The target is thioredoxin H2-2 from Mesangiospermae.

Target sequence: MMVINFTASWCGPCRTIEPAIKVLAAKFTDVIFVKIDVDELMSVSEEWKVQTMPTFVLVKKGMEVDKVVGAKKDELQRKIERQRF

Starting nanobody, numbered sequentially along the chain: EVKLVESGGGLVQPGGSLRLSCAASGSVSRLKARGWYRQTPGKQRDLVADINKRGIVYYGDSVKGRFTISRDNTKNTVYLQMNSLKPEDTAVYYCYGFLSEDLKYWGQGTQVTVSS

This is the structural model for those sequences.
């Protein structure tokens, strides 16, 4: 399973949640965490239809299985726990 | 160098609407994002909304669903449509442009007052 973290340098909330994302990555070592800058990799952000910041997409076998819009660390953790199997 | 000029502030009753404009000149193409902060007396500036060159946005929780940020690249202008205004939206609204973490450009601010 993979979590795509869509971020940008101008996004203050994206920077604020970053320490919590690092904790989740260390806790769920069976989950791949990928960070995508929406200004550098625009084709990826368009493919996943990212319109607001921050956005986290949970992916299994190349398909979205869940999404979190906004800097919602507890919601993200709960959704990872549900999907990681 | 970038110059930012705000317009559209004023006095409005609760539930009303205002549209802020921010015209930019100079090295506008170098800005990664543009948007608004607001400041009430005695408090730090709060981020209201941002938009990048491709229209990817952020809204503060207190304004989400009521405010809409947009841009017109042909006029180098960013707009903030403010609907369903509340007394707590009263503030000085500053247009800004983000070049890097170390360099942001600021307008002089425009007062928005929501009061009966």
């Amino acid at each position: 399973m993979m979590v795509i973290n869509f971020t940008a340098s101008w996004c203050g909330p994206c920077r604020t949640i970053e320490p919590a994302i690092k904790v989740l990555a260390a806790k769920f070592t069976d989950v791949i965490f990928v960070k995508i800058d929406v200004d550098e990799l625009m084709s990826v952000s368009e493919e996943w239809k990212v319109q607001t910041m921050p956005t986290f997409v949970l992916v299994k076998k190349g398909m979205e299985v869940d999404k979190v819009v906004g800097a919602k660390k507890d919601e993200l953790q709960r959704k990872i726990e549900r999907q990681r199997f | 160098e970038v110059k930012l000029v705000e317009s559209g502030g004023g006095l409005v009753q609760p539930g009303g609407s205002l549209r802020l404009s921010c015209a930019a000149s100079g090295s506008v193409s170098r800005l990664k994002a543009r948007g608004w902060y607001r400041q009430t007396p005695g408090k730090q500036r709060d981020l209201v909304a941002d938009i990048n060159k491709r229209g990817i946005v952020y809204y503060g929780d207190s304004v989400k669903g009521r405010f809409t940020i947009s841009r017109d690249n042909t006029k180098n202008t960013v707009y903030l449509q403010m609907n369903s205004l509340k007394p707590e939206d009263t503030a000085v609204y500053y247009c800004y442009g983000f070049l890097s973490e170390d360099l942001k450009y600021w307008g002089q601010g425009t007062q928005v007052t929501v009061s009966s």

All structures and binding effects described here are computed, and only experiments could confirm them.

The first variant combines K32R in CDR1 with N52S in CDR2, and predicted affinity decreases sharply. In the starting design, which remains the reference, Lys32 only grazes the target's Ser9 and Trp10, while Asn52 rests against Trp10 and hydrogen-bonds to the target's Asp39. Serine may be too short to reach that carboxylate, but the variant cannot be placed reliably on the target, so neither substitution can be singled out.

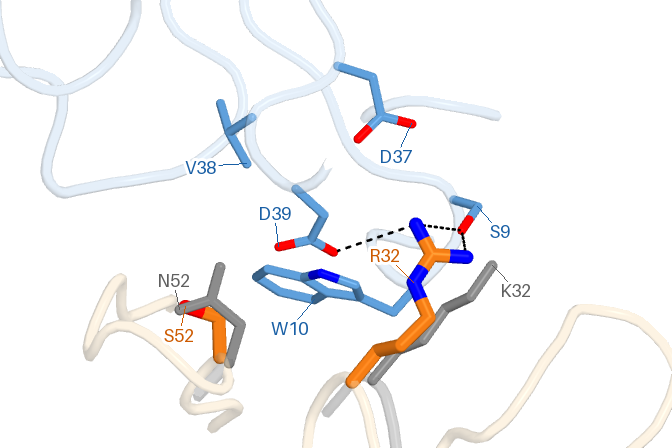
K32R and N52S near the target's Ser9, Trp10 and Asp39, with old side chains in gray, new ones in orange and target residues in blue. Only one of the repeated predictions is pictured each time, with dashes for its possible hydrogen bonds; the text counts only contacts that most of the models share.

With A33N in CDR1 and F98N in CDR3, there is a large decrease in predicted affinity. Ala33 and Phe98 both lie against the target's Trp10, and Phe98 also meets its Ser9. The variant has no dependable binding geometry, plausibly because polar amides are poor replacements for nonpolar groups beside an indole ring.

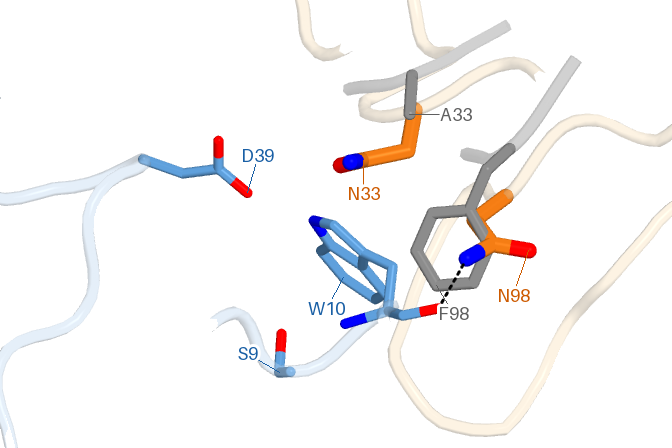
A33N and F98N beside the target's Ser9, Trp10 and Asp39.

Pairing D50L with V57N, both in CDR2, increases predicted affinity substantially. Leu50 touches the target's Trp10 as Asp50 did, but probably avoids the cost of burying a charge. Asn57 keeps valine's backbone hydrogen bonds to the target's Gln51 and Met53, and trades packing against Thr52 for a hydrogen bond to it. The nanobody's framework Leu47 also gains contact with the target's Pro13. Either substitution could supply the benefit, and both are carried into the new reference.

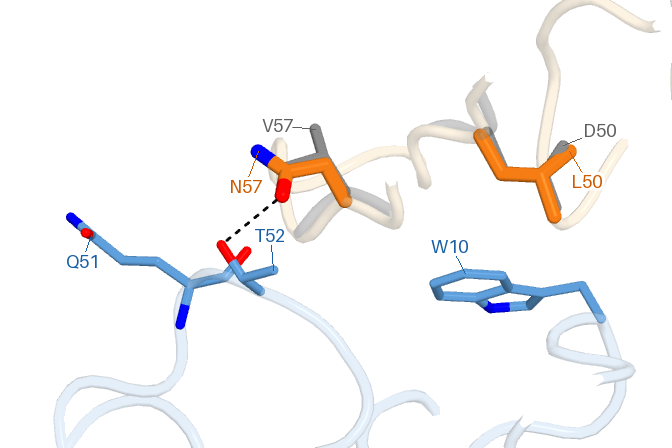
D50L and V57N with the target's Trp10, Gln51 and Thr52.

G55Q in CDR2 and F98T in CDR3 together decrease predicted affinity greatly. Gly55 makes only glancing contact with the target's Gln51, but glycine permits backbone angles that the loop may need. Threonine, meanwhile, offers the target's Ser9 and Trp10 much less surface than phenylalanine. No credible complex emerges to test either explanation.

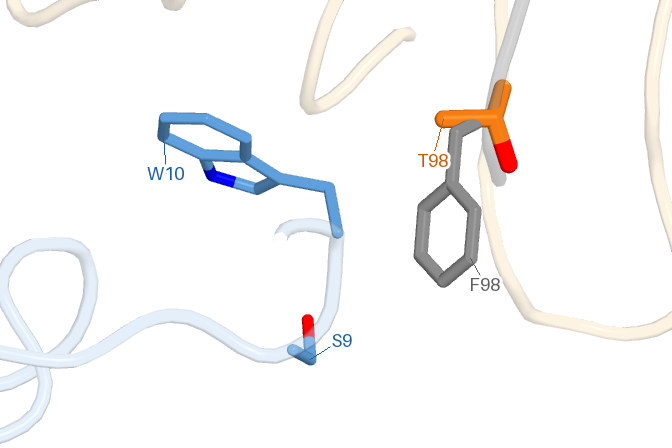
F98T next to the target's Ser9 and Trp10.

Predicted affinity decreases steeply when N57Y accompanies F98M. Tyrosine replaces the small amide that bonds to the target's Thr52, and a flexible chain replaces the flat ring against Ser9 and Trp10. Because the variant's placement is uncertain, it is unknown whether either contact survives.

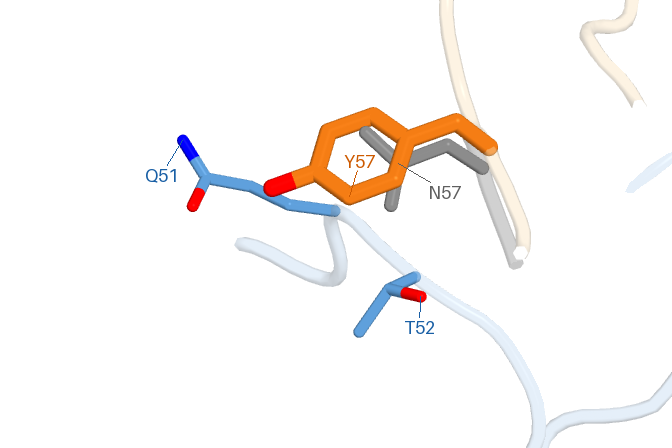
N57Y alongside the target's Gln51 and Thr52.

Introducing R54F in CDR2 with F98W brings a large decrease in predicted affinity. In the reference, Arg54 lies against the target's Met42, hydrogen-bonds to Ser45 and the Val38 backbone, and forms a salt bridge with Glu46. Phe54 keeps the Met42 contact and meets Asp39, but loses those polar interactions, a likely cost on an acidic surface. Trp98 still touches the target's Ser9 and Trp10, so its contribution is unclear.

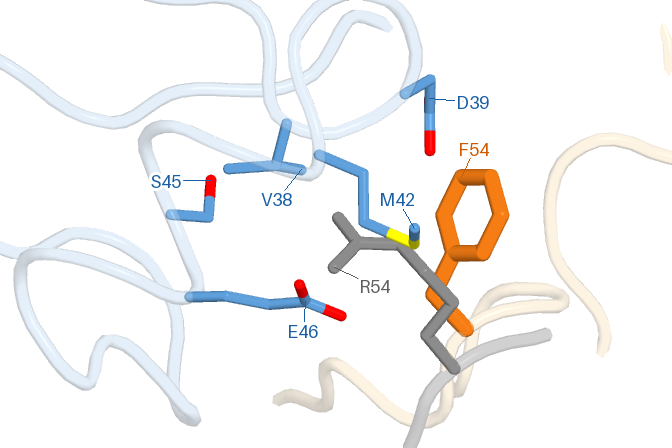
R54F among the target's Val38, Asp39, Met42, Ser45 and Glu46.

L50V and I56V shorten two CDR2 side chains, and predicted affinity decreases markedly. Val50 still reaches the target's Trp10. Val56 retains isoleucine's contacts with Trp10 and Met53 but loses Val38, and the nanobody's Arg54 gives up its hydrogen bonds to Ser45 and the Val38 backbone. The smaller side chains may fill the interface less snugly and allow the loop to shift.

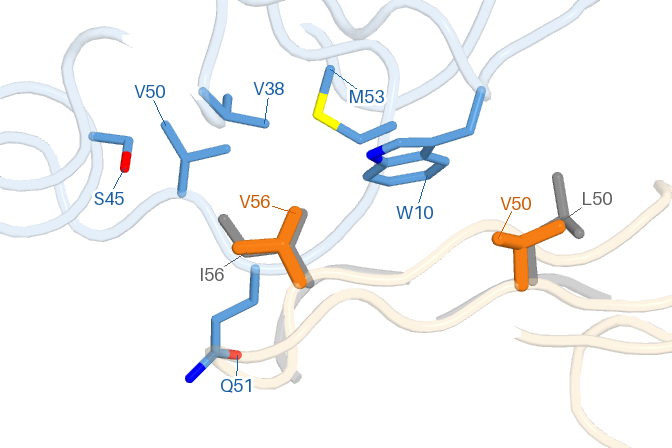
L50V and I56V with target residues including Trp10, Val38 and Met53.

Y58L in CDR2 and E101S in CDR3 increase predicted affinity. Tyr58 contacts the target's Pro13 and Met53, whereas Leu58 also reaches Trp10 and Cys11, suggesting that a branched aliphatic group fits this nonpolar patch more closely. The nanobody's Asn57 gains packing against Thr52, although Arg54 loses its bond to the Val38 backbone. Ser101 makes no persistent contact, giving up glutamate's salt bridge to the target's Arg15. The contacts point toward Leu58 without isolating its effect, and this variant becomes the reference with both substitutions.

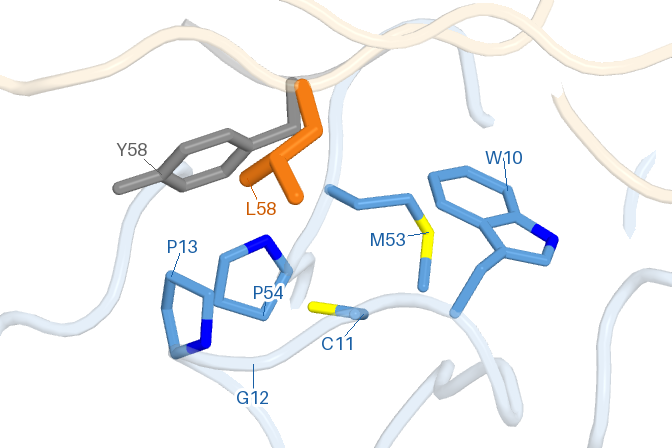
Y58L beside the target's Trp10, Cys11, Pro13 and Met53.

When R54V is combined with I56N, predicted affinity decreases. Val54 preserves packing against the target's Met42 and Glu46 but cannot form the salt bridge. Asn56 keeps isoleucine's contacts with Val38 and Met53, adds Trp10, and hydrogen-bonds to Ser45 and the Val50 backbone. Elsewhere in the nanobody, Lys32 gains contact with Asp39, while Leu58 loses Trp10 and Met53, and Asn57 no longer packs against Thr52. The new hydrogen bonds apparently do not repay these losses.

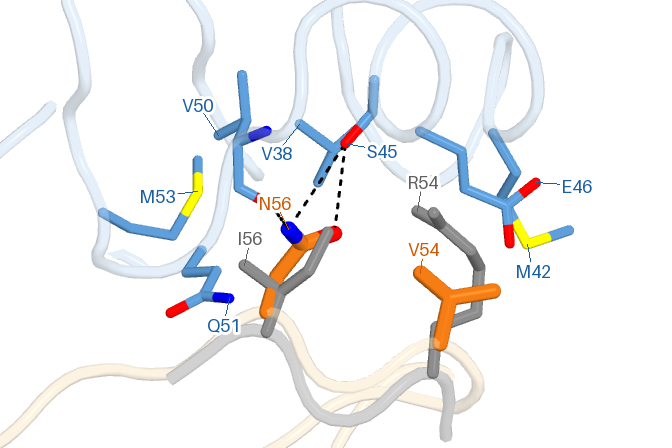
R54V and I56N with target residues including Val38, Met42, Ser45 and Glu46.

A variant carrying N57Q and F98K shows a decrease in predicted affinity. Gln57 maintains the backbone bonds to the target's Gln51 and Met53, but the longer side chain loses both the hydrogen bond and the packing with Thr52. Lys98 still lies along Ser9 and Trp10, though a flexible, charged chain may suit them less well than an aromatic ring.

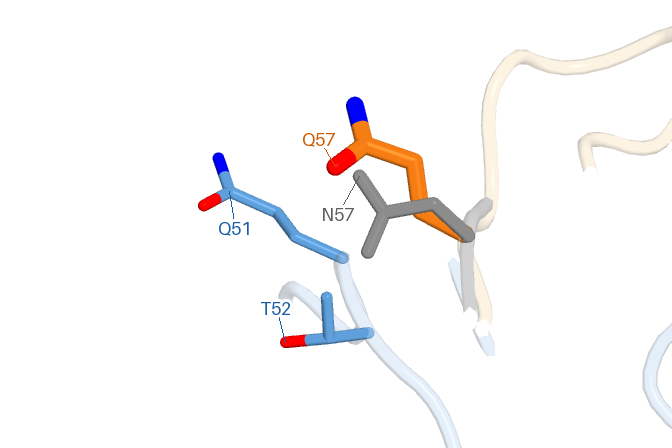
N57Q near the target's Gln51 and Thr52.

N52S together with L58Y decreases predicted affinity by a wide margin. Ser52 stays against the target's Trp10 but lacks the hydrogen bond to Asp39, and Tyr58 retains only Pro13 from leucine's nonpolar patch. The nanobody's Ile56 picks up Trp10, Gln51 and Thr52, while Asn57 loses its packing against Thr52. Each substitution removes an interaction, so both may contribute.

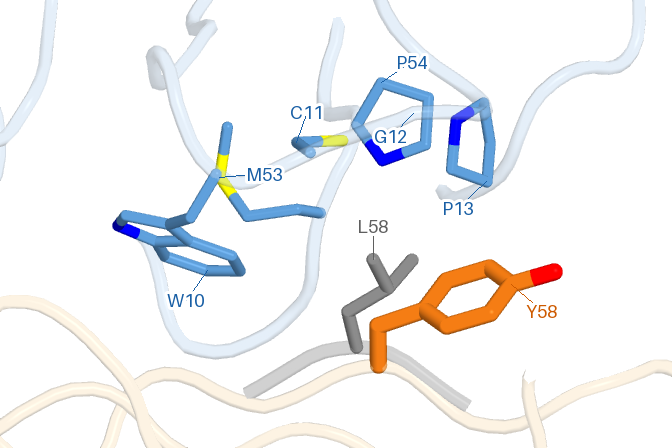
L58Y with the target's Trp10, Cys11, Pro13 and Met53.

Predicted affinity decreases with N57V and F98G. Val57 preserves the backbone pairing and the packing against the target's Thr52, but cannot hydrogen-bond through its side chain. Gly98 makes no lasting contact with Ser9 or Trp10. The contacts do not explain why removing this side chain entirely accompanies a smaller decline than several more conservative replacements do.

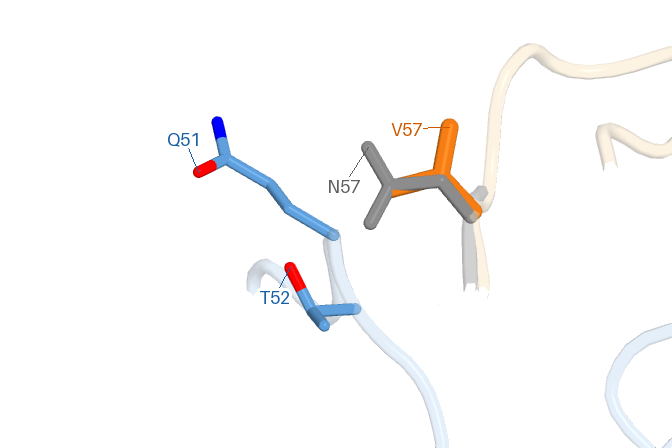
N57V beside the target's Gln51 and Thr52.

For R54H with L58Y, the decrease in predicted affinity is large. His54 touches the target's Met42 but loses Glu46, as might be expected of a shorter, mostly uncharged side chain. Tyr58 again meets only Pro13, and the nanobody's Asn57 again loses packing against Thr52, which suggests that tyrosine unsettles its neighbor.

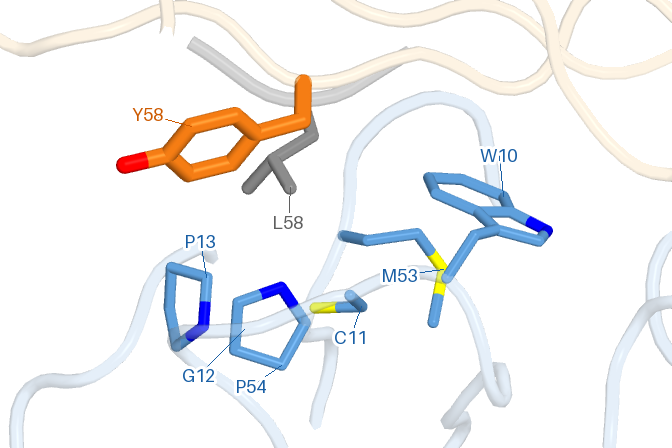
L58Y and the target segments around Trp10, Pro13 and Met53.

R54E, also paired with L58Y, decreases predicted affinity strongly. Glu54 keeps the contact with the target's Met42, but forfeits the Glu46 salt bridge and brings a negative charge close to Asp39. Repulsion is a plausible cost. However, the same losses recur at the nanobody's positions 57 and 58, so the charge reversal cannot be judged alone.

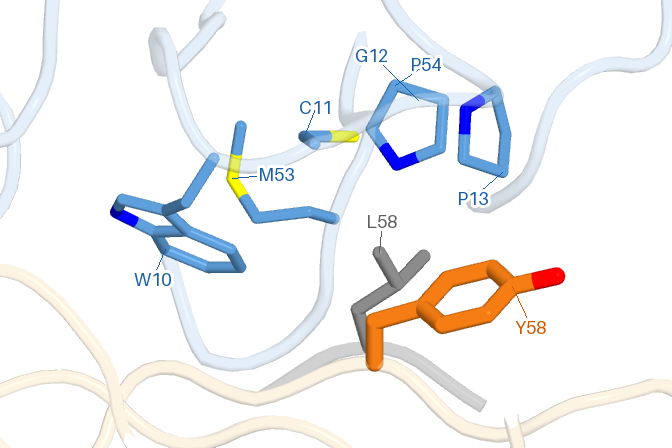
L58Y shown against the target's Trp10, Cys11, Pro13 and Met53.

The combination of L50M and F98L produces a pronounced decrease in predicted affinity. Both new side chains still touch the target's Trp10, and only the contact between position 98 and Ser9 disappears. That small change hardly explains the result, although it may mean that shape matters around the indole as well as hydrophobicity.

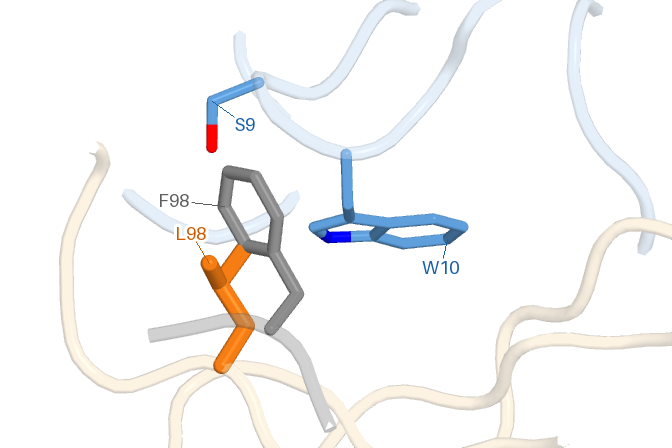
F98L by the target's Ser9 and Trp10.

With R54M and N57L, predicted affinity is essentially unchanged, and the reference is kept. Met54 lies along the target's Met42 and Glu46 much as arginine does, without the salt bridge. Leu57 retains the backbone bonds but loses the interactions with Thr52, which the nanobody's Ile56 now touches. Unless the substitutions offset each other, neither the salt bridge nor the side-chain hydrogen bond appears essential.

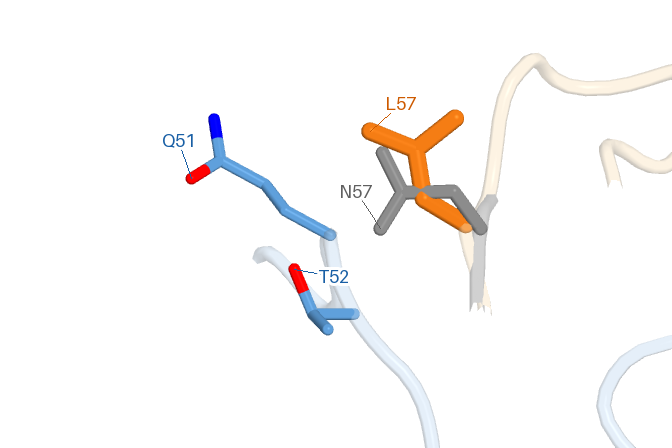
N57L with the target's Gln51 and Thr52.

N52L and I56Y, both in CDR2, decrease predicted affinity severely. Leucine cannot reproduce the hydrogen bond from Asn52 to the target's Asp39, and tyrosine may be too bulky for the space that Ile56 occupies against Val38 and Met53. Both explanations are tentative, since the variant adopts no well-defined position on the target.

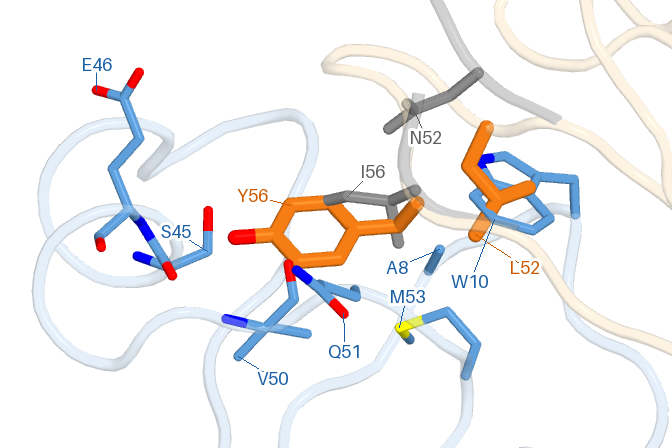
N52L and I56Y, with the variant superimposed on the reference's pose, near target residues including Trp10, Ser45, Val50 and Met53.

Placing glutamine at adjacent positions, through N57Q and L58Q, leads to a large decrease in predicted affinity. Gln57 keeps its backbone bonds but loses the target's Thr52, which Ile56 contacts instead. Gln58 touches only Cys11, abandoning Trp10, Pro13 and Met53. A polar amide seems poorly suited to this nonpolar patch.

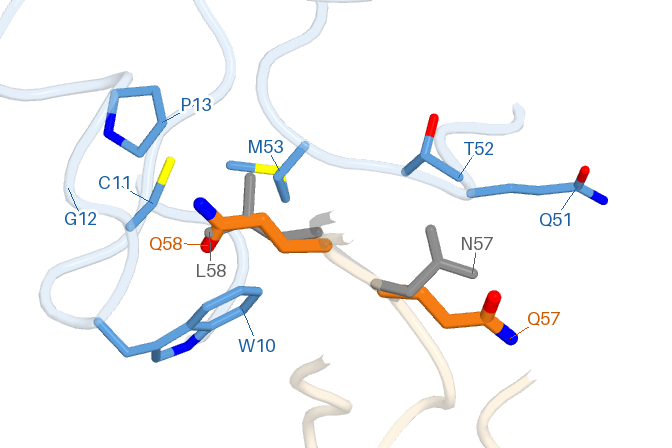
N57Q and L58Q with target residues including Cys11, Pro13, Thr52 and Met53.

The best design overall carries D50L, V57N, Y58L and E101S. Its predicted affinity is much higher than that of the starting nanobody, and its interface is modelled with moderate confidence.

Final sequence: EVKLVESGGGLVQPGGSLRLSCAASGSVSRLKARGWYRQTPGKQRDLVALINKRGINLYGDSVKGRFTISRDNTKNTVYLQMNSLKPEDTAVYYCYGFLSSDLKYWGQGTQVTVSS

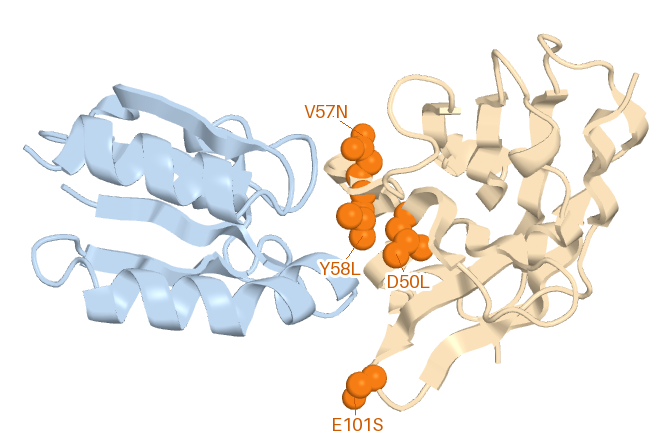
The final complex, with the target in pale blue, the nanobody in pale orange and the side chains that differ from the start as orange spheres.

Because substitutions were made in pairs, the preferences at individual positions remain inferences. The predictions favor a close, largely nonpolar enclosure of the target's Trp10, formed by the nanobody's Ala33, Leu50, Leu58 and Phe98, with Asn52 adding a hydrogen bond to Asp39. Leu58 also covers the target's Cys11, Pro13 and Met53, supported at Pro13 by the framework's Leu47, while Ile56 supplies a branched hydrophobic group against Val38 and Met53.

At position 57, the constant feature is backbone pairing with the target's Gln51 and Met53. Asparagine adds a bond to Thr52, although leucine appears to be tolerated. Position 54 seems best served by a long, flexible side chain, arginine or possibly methionine, that spans the target's Met42 and Glu46. The salt bridge from position 101 to Arg15 appears dispensable.

The predictions weigh against replacing Asn52 or Phe98, shortening Leu50 or Ile56, putting tyrosine or glutamine at position 58, and placing a ring or a negative charge at position 54. They favor well-fitted nonpolar side chains around Trp10 and Met53, held in register by the CDR2 backbone.